Interviewer: The target is an Hpt domain protein from Phycisphaeraceae: MSQVPEPLLSEFADDPDMRELVEMFVEELPGRVSSIEAALAEGLLEDLARLSHQLKGAAGGYGFMPITDAAREVEALAKSGAELDALRGEVDALLGLCRRAQA

The starting binder is a nanobody, numbered sequentially along its chain: QVQLQESGGGLVQAGGSLRLSCAASGRLSIYWVEGWFRQAPGKEREFVAAIDIIWQETKYVDSVKGRFTISRDNSKNTVYLEMNSLKPEDTAVYYCGAHWLIPTRDDQPTILWYWGQGTQVTVSS

Predicted structure:
Amino acid sequence: MSQVPEPLLSEFADDPDMRELVEMFVEELPGRVSSIEAALAEGLLEDLARLSHQLKGAAGGYGFMPITDAAREVEALAKSGAELDALRGEVDALLGLCRRAQA
Amino acid sequence: QVQLQESGGGLVQAGGSLRLSCAASGRLSIYWVEGWFRQAPGKEREFVAAIDIIWQETKYVDSVKGRFTISRDNSKNTVYLEMNSLKPEDTAVYYCGAHWLIPTRDDQPTILWYWGQGTQVTVSS
Repeated sequence: MSQVPEPLLSEFADDPDMRELVEMFVEELPGRVSSIEAALAEGLLEDLARLSHQLKGAAGGYGFMPITDAAREVEALAKSGAELDALRGEVDALLGLCRRAQA
Repeated sequence: QVQLQESGGGLVQAGGSLRLSCAASGRLSIYWVEGWFRQAPGKEREFVAAIDIIWQETKYVDSVKGRFTISRDNSKNTVYLEMNSLKPEDTAVYYCGAHWLIPTRDDQPTILWYWGQGTQVTVSS
């Protein structure tokens, strides 16, 4: 059907000083999603940790704390060398949130 | 706390150039996005340009694209706005702005906006 998952909105969506900044973040997310997907597919754990660390920081600054929380978990698992299935689960959760993000 | 100090404003003829600087100082654990806003007399403050501190991606208001360039020197915690081909319409007080997430005891981050004092840019025809 035509229904999509609930959109994820910025905590700053109603702040006129943040509007353009939130737009900037959301416009760049697809590239970050693709990079994380590639890092996972290729087993590049150091890259995955680095990309997740960056997303954790950026998302919080633009008011997407659910993305920050999910990115924190991916970063931690990637750094610890967790099981592939656990890592895939957390990456899927993170990317799901990223795909729902809207300005 | 955090202090933002703007510099580099002044009087310039149309077509001229100026470089604004915004130096951030203070002790915070997390900070985000530094940007430039401007306010002309009798008008609302408007967004000019921003740079993401993490990804270094930039965004500009349409009226300055191709003329203004924002950049950041992370080692100095300083953001620059290079303004070229200035027009009388660019006349305004330019403010540097940023926000921080500050953890609270209740696990709810507080968002604080930090603004500089403003620097006057005047473009004469």

How does it sit?

Designer: Every structure and binding outcome here is computed, not measured. The three binding loops, CDR1 to CDR3, meet a mostly helical surface. Binder Trp32 lies against target Gly57, Ala58 and Gly61, and binder Trp55 against target Phe25, Arg32, Leu55 and Ala58. Binder Lys59 forms salt bridges with target Glu23 and Glu27, as framework Arg45 does with target Asp17.

Interviewer: Suppose p.Trp32Leu + p.Ile111Trp were introduced. What would happen to binding?

Designer: It is predicted to improve greatly. In CDR1, Leu32 gives up tryptophan's backbone hydrogen bonds but touches target Ala58, Gly61 and Tyr62. In CDR3, Trp111 keeps isoleucine's contact with target Phe12, covers Gly60 and Gly61, and hydrogen-bonds to the Gly60 backbone. Glycines plausibly leave room for a broad ring, though either mutation could drive the gain. Both carry forward in the best design so far.

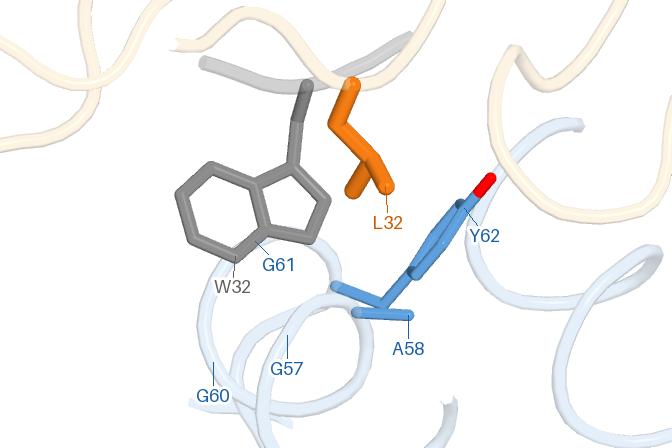
Binder p.Trp32Leu near target Ala58, Gly61 and Tyr62, with the old side chain gray, the new one orange and target residues blue. Here and below, any dashes link polar atoms that lie close in one sampled model; only those that persist from model to model count as bonds in the text.

Interviewer: Should p.Asp52Leu + p.Leu101His go into affinity maturation?

Designer: No; predicted binding falls sharply. CDR2 position 52 trades a hydrogen bond to target Tyr62 for nonpolar contact with that residue and Met24. CDR3 position 101 has no steady contact either way. The lost bond may matter here, but the mutations aren't separated.

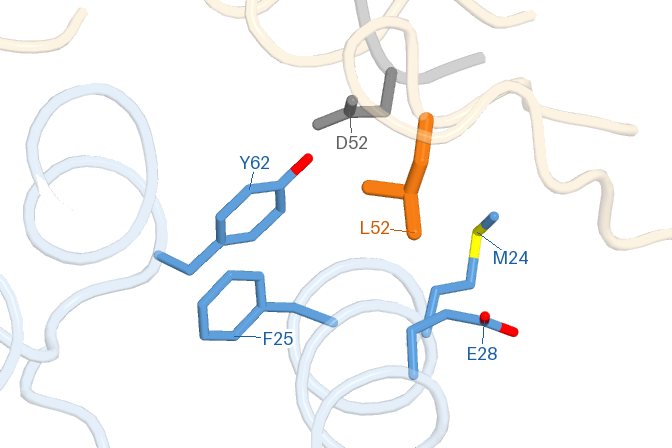
Binder p.Asp52Leu near target Met24 and Tyr62.

Interviewer: What would you expect from p.Asp52Leu + p.His99Leu?

Designer: Expect much weaker binding. CDR3 His99 touches target Phe12 and Met18 and hydrogen-bonds to the Gly61 backbone. Leucine side chains can replace neither that bond nor binder Asp52's, but no reliable pose emerges to confirm a cause.

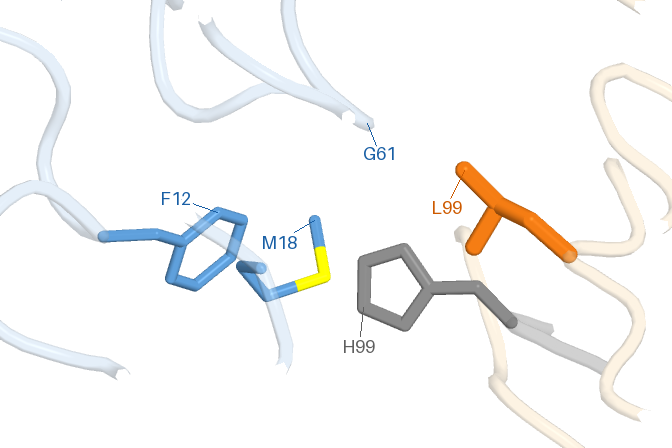
Binder p.His99Leu with target Phe12, Met18 and Gly61.

Interviewer: How does binding shift, if at all, with p.Ile54Val + p.His99Asn + p.Trp111Tyr?

Designer: It shifts far downward in the prediction. CDR2 Ile54 and both CDR3 residues lie along the target's glycine-rich helix, and all three shrink. Lost coverage is plausible, but the variant's placement is too uncertain to tell.

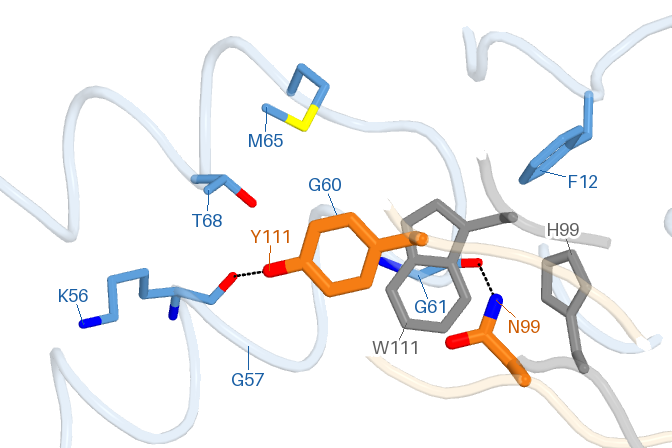
Binder p.Trp111Tyr + p.His99Asn with target Phe12, Gly60 and Gly61.

Interviewer: Does p.Leu32Ala + p.Asp52Thr + p.Thr58Met make a better or a worse binder?

Designer: Neither; predicted binding stays comparable, and they aren't kept. Ala32 loses leucine's contacts, while neighboring binder Tyr31 reaches target Gln54, Gly57 and Ala58, perhaps compensating. Thr52 exchanges the bond to target Tyr62 for contact with Met24, which CDR2 position 58 only grazes before and after.

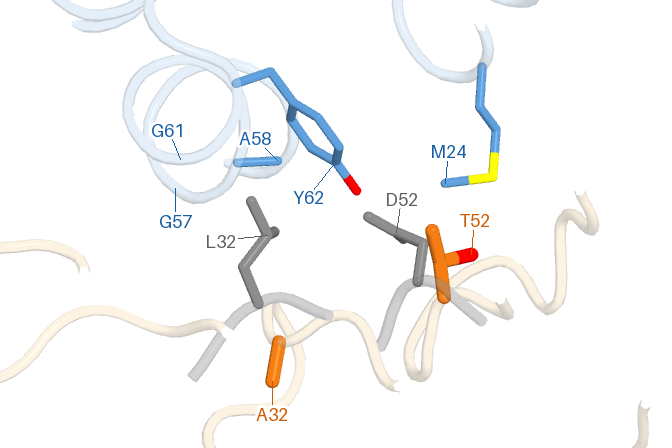
Binder p.Leu32Ala + p.Asp52Thr near target Met24, Ala58 and Tyr62.

Interviewer: Suppose the next step were p.Glu57Ser + p.His99Leu. What would happen?

Designer: Little change is predicted, so the best design so far stands. In CDR2, Glu57 forms a salt bridge with target Arg32 but sits near negatively charged Glu28. Serine loses both attraction and repulsion, and hydrogen-bonds to that glutamate. Leu99 retains only the contact with target Met18. Gains and losses may cancel.

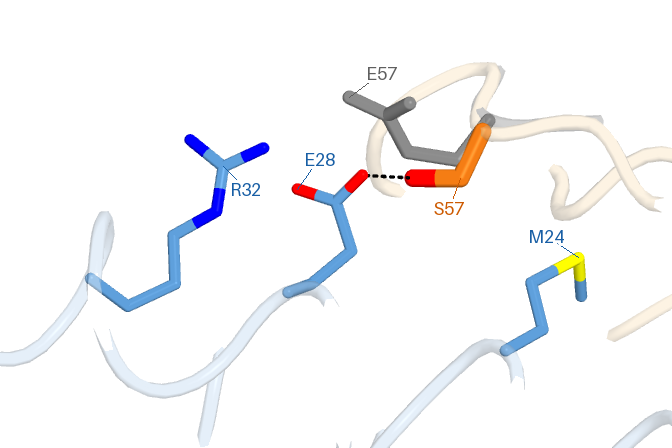
Binder p.Glu57Ser near target Met24, Glu28 and Arg32.

Interviewer: Should p.Trp55Ser + p.Leu101His be taken forward?

Designer: No; they severely undermine modelled binding. CDR2 Trp55 spans target Phe25, Arg32, Gln54, Leu55 and Ala58, whereas serine scarcely reaches the surface. Binder Glu57 also loses its salt bridge. Position 101 still lacks steady contact, so the missing ring is the likelier cause.

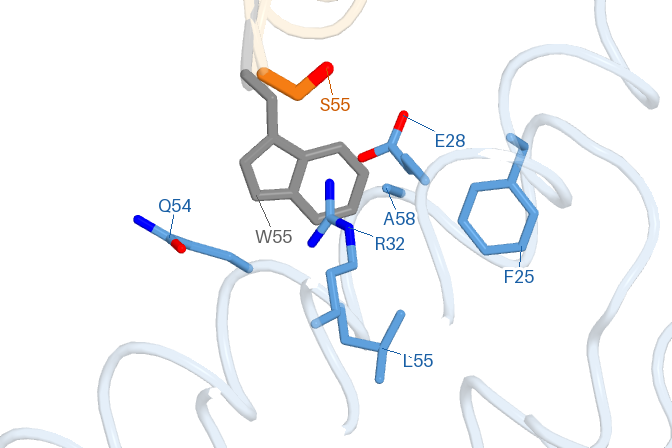
Binder p.Trp55Ser near target Phe25, Arg32 and Ala58.

Interviewer: What would you expect with p.Asp52Leu + p.Ile54Glu + p.Trp55Ser?

Designer: Expect far weaker binding. The pose shifts, with Leu52 touching target Met24, Glu54 pairing with target Arg32, and Ser55 hydrogen-bonding to target Glu28. These contacts apparently cannot replace the isoleucine and tryptophan packing and the bond to target Tyr62.

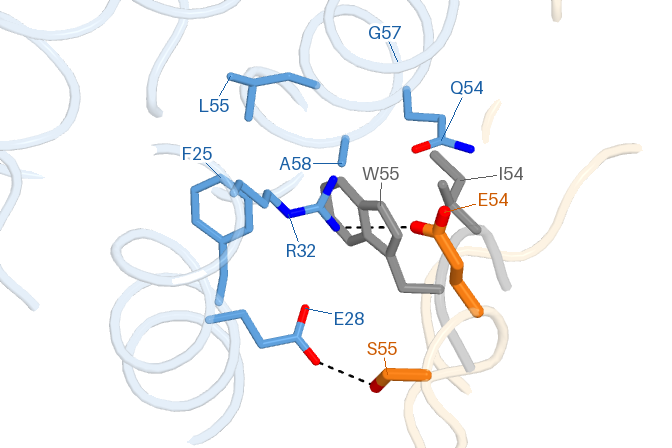
Binder p.Trp55Ser + p.Ile54Glu near target Glu28, Arg32 and Gln54.

Interviewer: Can you tell me whether binding shifts with p.Ala50Val + p.Trp55Ile + p.Glu57Gln?

Designer: Computed binding shifts steeply downward. CDR2 Val50 gains contact with target Leu21 and Met24, but Ile55 retains only target Arg32 among tryptophan's partners, and neutral Gln57 loses the salt bridge. Being hydrophobic may not be enough at position 55.

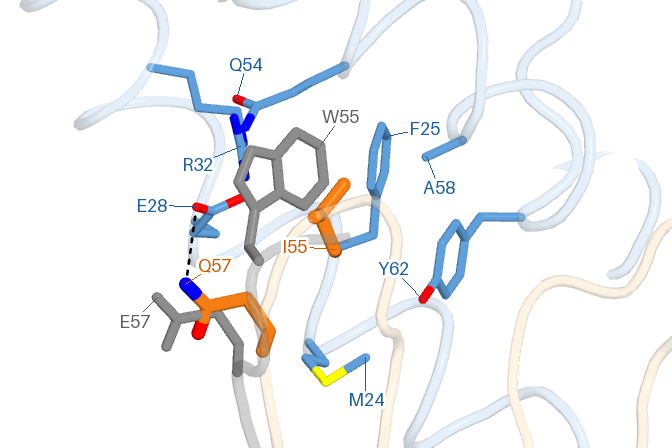
Binder p.Trp55Ile + p.Glu57Gln near target Phe25, Glu28 and Arg32.

Interviewer: Could you assess whether p.Ile54Glu + p.Pro103Ile + p.Trp113Phe gives a better or worse binder?

Designer: A much worse one, by prediction, with no dependable pose. In CDR3, Trp113 lies against target Asp17, Met18 and Leu21, while Pro103 has no steady partner. A smaller ring, altered loop shape or the new charge at position 54 could each contribute.

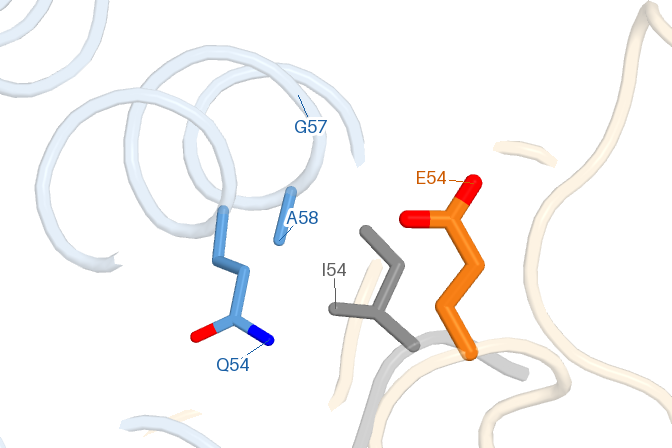
Binder p.Ile54Glu, laid onto the earlier design's pose, near target Gln54, Gly57 and Ala58.

Interviewer: Suppose p.Asp52Trp + p.Glu57Tyr + p.His99Tyr were introduced. What then?

Designer: Binding is predicted to weaken greatly. Trp52 reaches target Met24, Phe25, Glu28 and Tyr62; Tyr57 hydrogen-bonds to target Glu27; Tyr99 keeps the bond to target Gly61. Yet Asp52's hydrogen bond and Glu57's salt bridge go, and binder Leu32, Ile54 and Trp55 lose contacts. The added bulk may unsettle its neighbors.

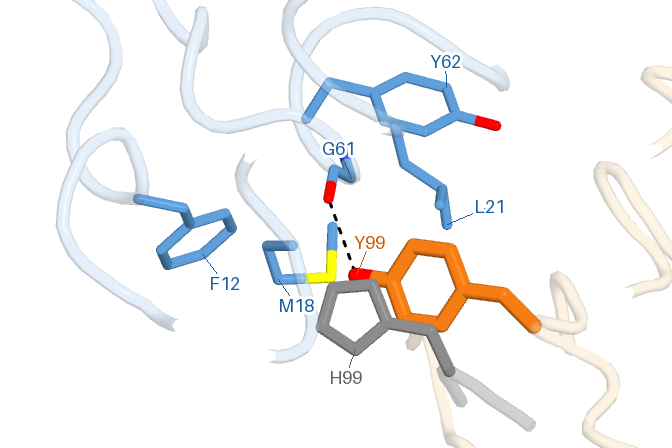
Binder p.His99Tyr near target Met18, Gly61 and Tyr62.

Interviewer: Should p.Ser29Phe + p.Glu57Ser + p.His99Leu go into maturation?

Designer: Optional; predicted binding is about unchanged, and they aren't kept. Ser57 again hydrogen-bonds to target Glu28, and Leu99 touches target Met18 and Gly61. CDR1 position 29 has no steady contact either way, and since the other two mutations fare similarly without it, phenylalanine seems to add nothing.

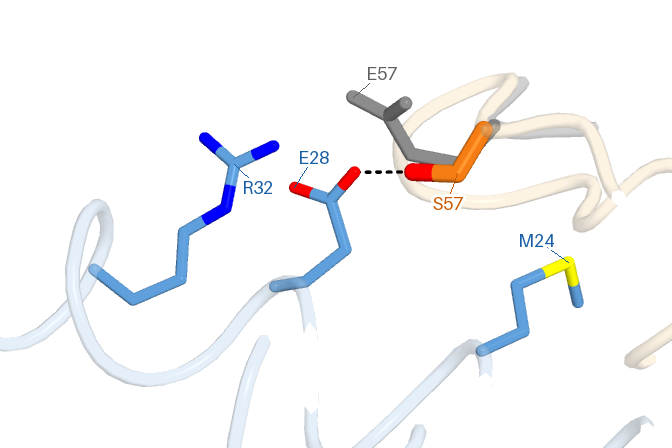
Binder p.Glu57Ser beside target Met24, Glu28 and Arg32.

Interviewer: What would you expect if p.Asp52Leu + p.Glu57Ser + p.His99Leu were applied?

Designer: Expect stronger binding; all three join the best design so far. Both leucines trade hydrogen bonds for packing: Leu52 against target Met24, Glu28 and Tyr62, and Leu99 against target Gly61 and Tyr62. Ser57 hydrogen-bonds to target Glu28.

Context matters here. Without Ser57 this combination does far worse, and without Leu52 it is neutral. Perhaps removing both binder acids lets CDR2 settle against target Glu28, so that leucine's packing pays off.

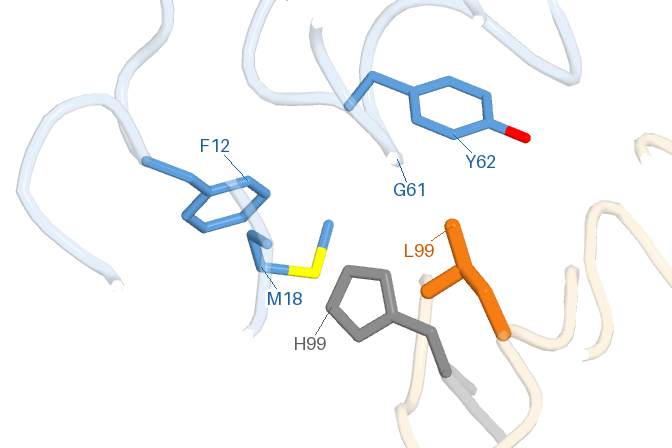
Binder p.His99Leu near target Met18, Gly61 and Tyr62.

Interviewer: From that design, how does binding shift, if at all, with p.Trp55Ser + p.Arg105Pro + p.Thr110Arg?

Designer: Sharply downward, in the model. Ser55 hydrogen-bonds to target Glu28 but gives up packing against it, Phe25, Arg32 and Ala58. Neither CDR3 position has steady contact before or after, which points toward the lost tryptophan, though proline could also reshape the loop.

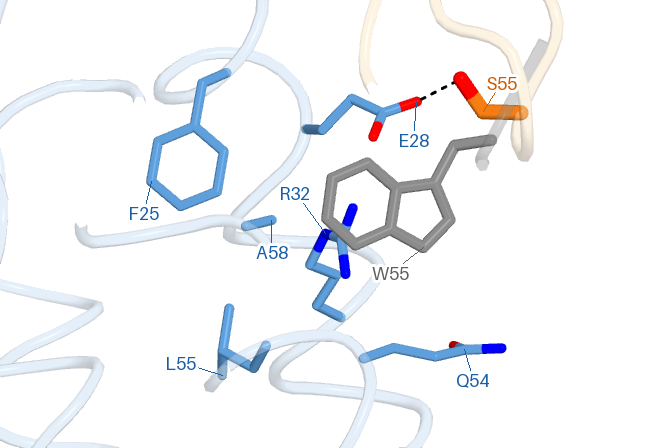
Binder p.Trp55Ser near target Phe25, Glu28 and Arg32.

Interviewer: Is the binder better or worse with p.Leu99Thr + p.Trp111Tyr?

Designer: It is predicted to be much worse. Thr99 loses hold of target Gly61 and Tyr62. Tyr111 still covers target Gly60, Gly61 and Met65 but lacks the hydrogen bond that tryptophan now makes to the target's Gly57 backbone. Either loss could loosen CDR3.

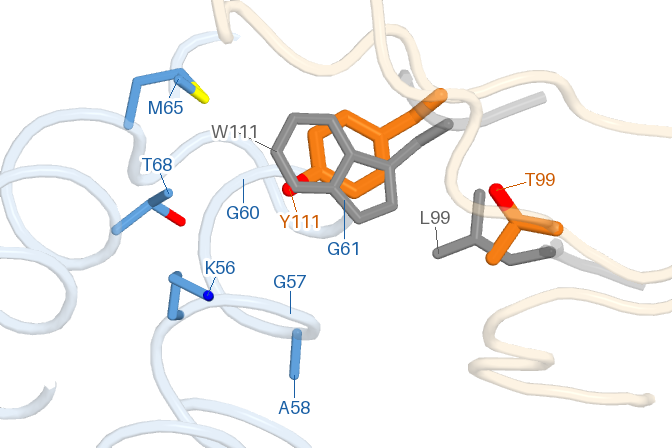
Binder p.Trp111Tyr + p.Leu99Thr near target Gly57, Gly61 and Met65.

Interviewer: Suppose the step were p.Ile54Glu + p.Leu101His. What would binding do?

Designer: It is expected to weaken. Glu54 keeps the contact with target Gln54 and adds a hydrogen bond, and His101 touches target Gly57 as leucine now does. Binder Trp55 loses target Ala58, but otherwise the contacts explain little. Stripping water from more polar side chains may be the cost.

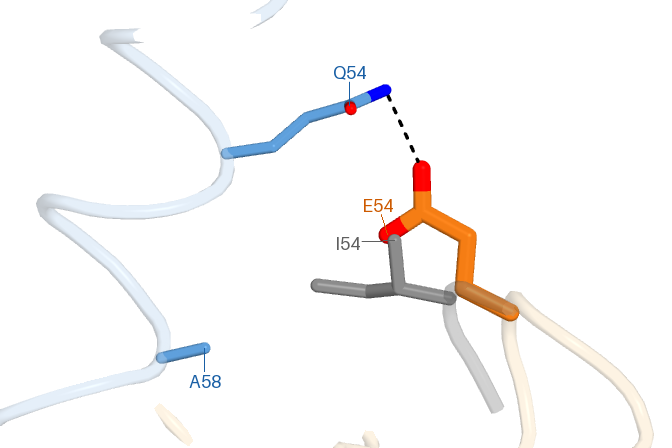
Binder p.Ile54Glu near target Gln54 and Ala58.

Interviewer: Should p.Ile51Val + p.Ser57Ala + p.Asp107Ala be included?

Designer: No; they reduce predicted binding. Ala57 touches target Glu28 but has no hydroxyl to bond with it. In CDR3, replacing Asp107 removes a salt bridge to target Lys56 and a backbone hydrogen bond to target Arg72. CDR2 position 51 only brushes target Met24 either way, so the polar losses probably matter more.

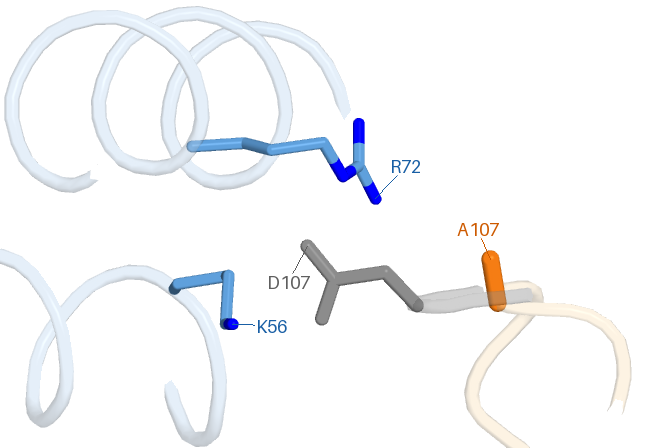
Binder p.Asp107Ala near target Lys56 and Arg72.

Interviewer: What would you expect of p.Leu32Arg + p.Ser57Val + p.Thr58Ala?

Designer: Expect much weaker binding. Arg32 abandons leucine's contact with target Ala58, Val57 touches target Glu28 without serine's hydrogen bond, and position 58 stays marginal. Alanine at 32 is tolerated in an earlier combination, so any harm from arginine may come from charge or bulk.

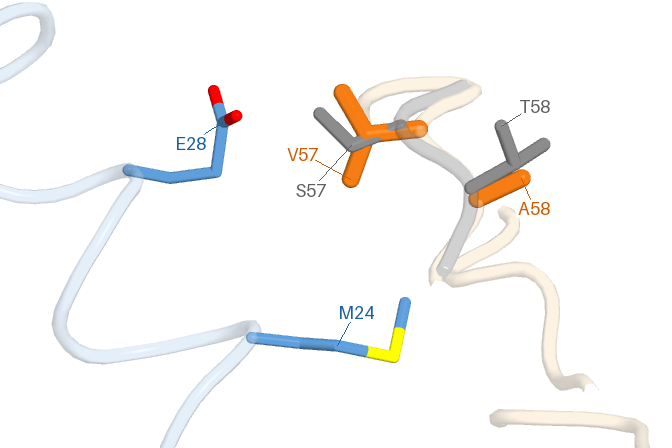
Binder p.Ser57Val + p.Thr58Ala near target Met24 and Glu28.

Interviewer: Which way, if any, does binding shift with p.Ala50Gly + p.Leu101Val + p.Pro109Lys?

Designer: Far downward, as modelled. Gly50 and Val101 hardly reach their former target partners, Met24 and Gly57. CDR3 Lys109 loses proline's faint contact with target Lys56 and Arg72, and binder Asp107 no longer packs against that lysine. Shorter side chains, looser loops and positive charge near a basic patch may all contribute.

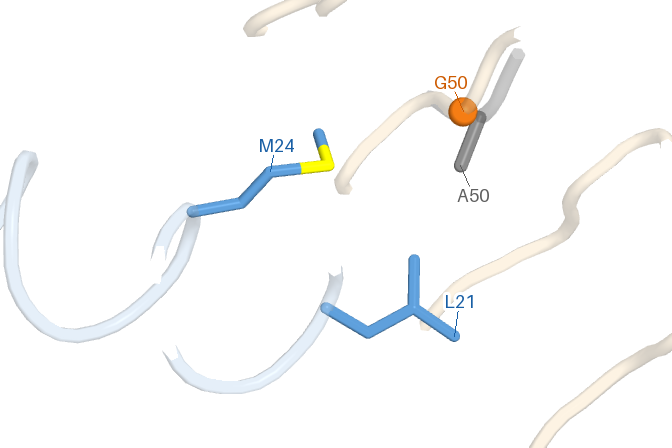
Binder p.Ala50Gly near target Leu21 and Met24.

Interviewer: Which design comes out best overall?

Designer: The one carrying p.Trp32Leu + p.Asp52Leu + p.Glu57Ser + p.His99Leu + p.Ile111Trp. It is predicted to bind far better than the start, with a confidently modelled interface. Its sequence is: QVQLQESGGGLVQAGGSLRLSCAASGRLSIYLVEGWFRQAPGKEREFVAAILIIWQSTKYVDSVKGRFTISRDNSKNTVYLEMNSLKPEDTAVYYCGALWLIPTRDDQPTWLWYWGQGTQVTVSS

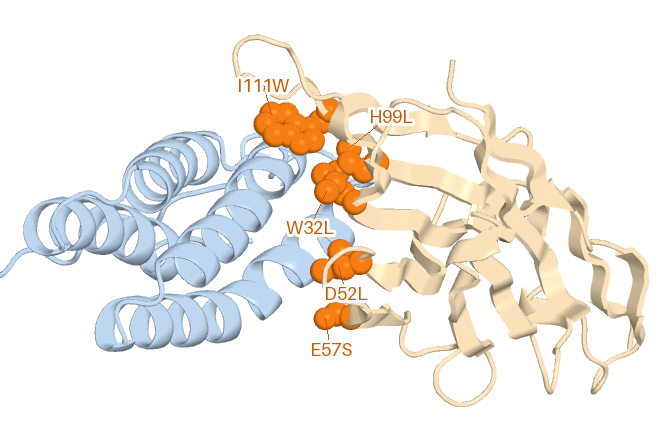
The whole final complex, with the target pale blue, the binder pale orange and side chains that differ from the start as orange spheres.

Interviewer: What does this target want from a binder?

Designer: The predictions favor two broad aromatic residues: binder Trp55 against target Phe25, Glu28, Arg32 and Ala58, and binder Trp111 across the target's helical glycines. Around them they favor nonpolar side chains at binder positions 32, 50, 54 and 101. Leucines at 52 and 99, flanking target Tyr62, are favored together with a small hydrogen-bond donor, Ser57, facing target Glu28.

The preferred design also matches charges, with binder Arg45 to target Asp17, binder Lys59 to target Glu23 and Glu27, and binder Asp107 to target Lys56, though the first two are never varied.

The predictions disfavor shrinking the binder's tryptophans at 55, 111 or 113, glutamate at 54, histidine at 101, and crowding 52, 57 and 99 with aromatics. Because every step combines mutations, most of these single-position preferences are inferences, and each is best judged alongside its neighbors.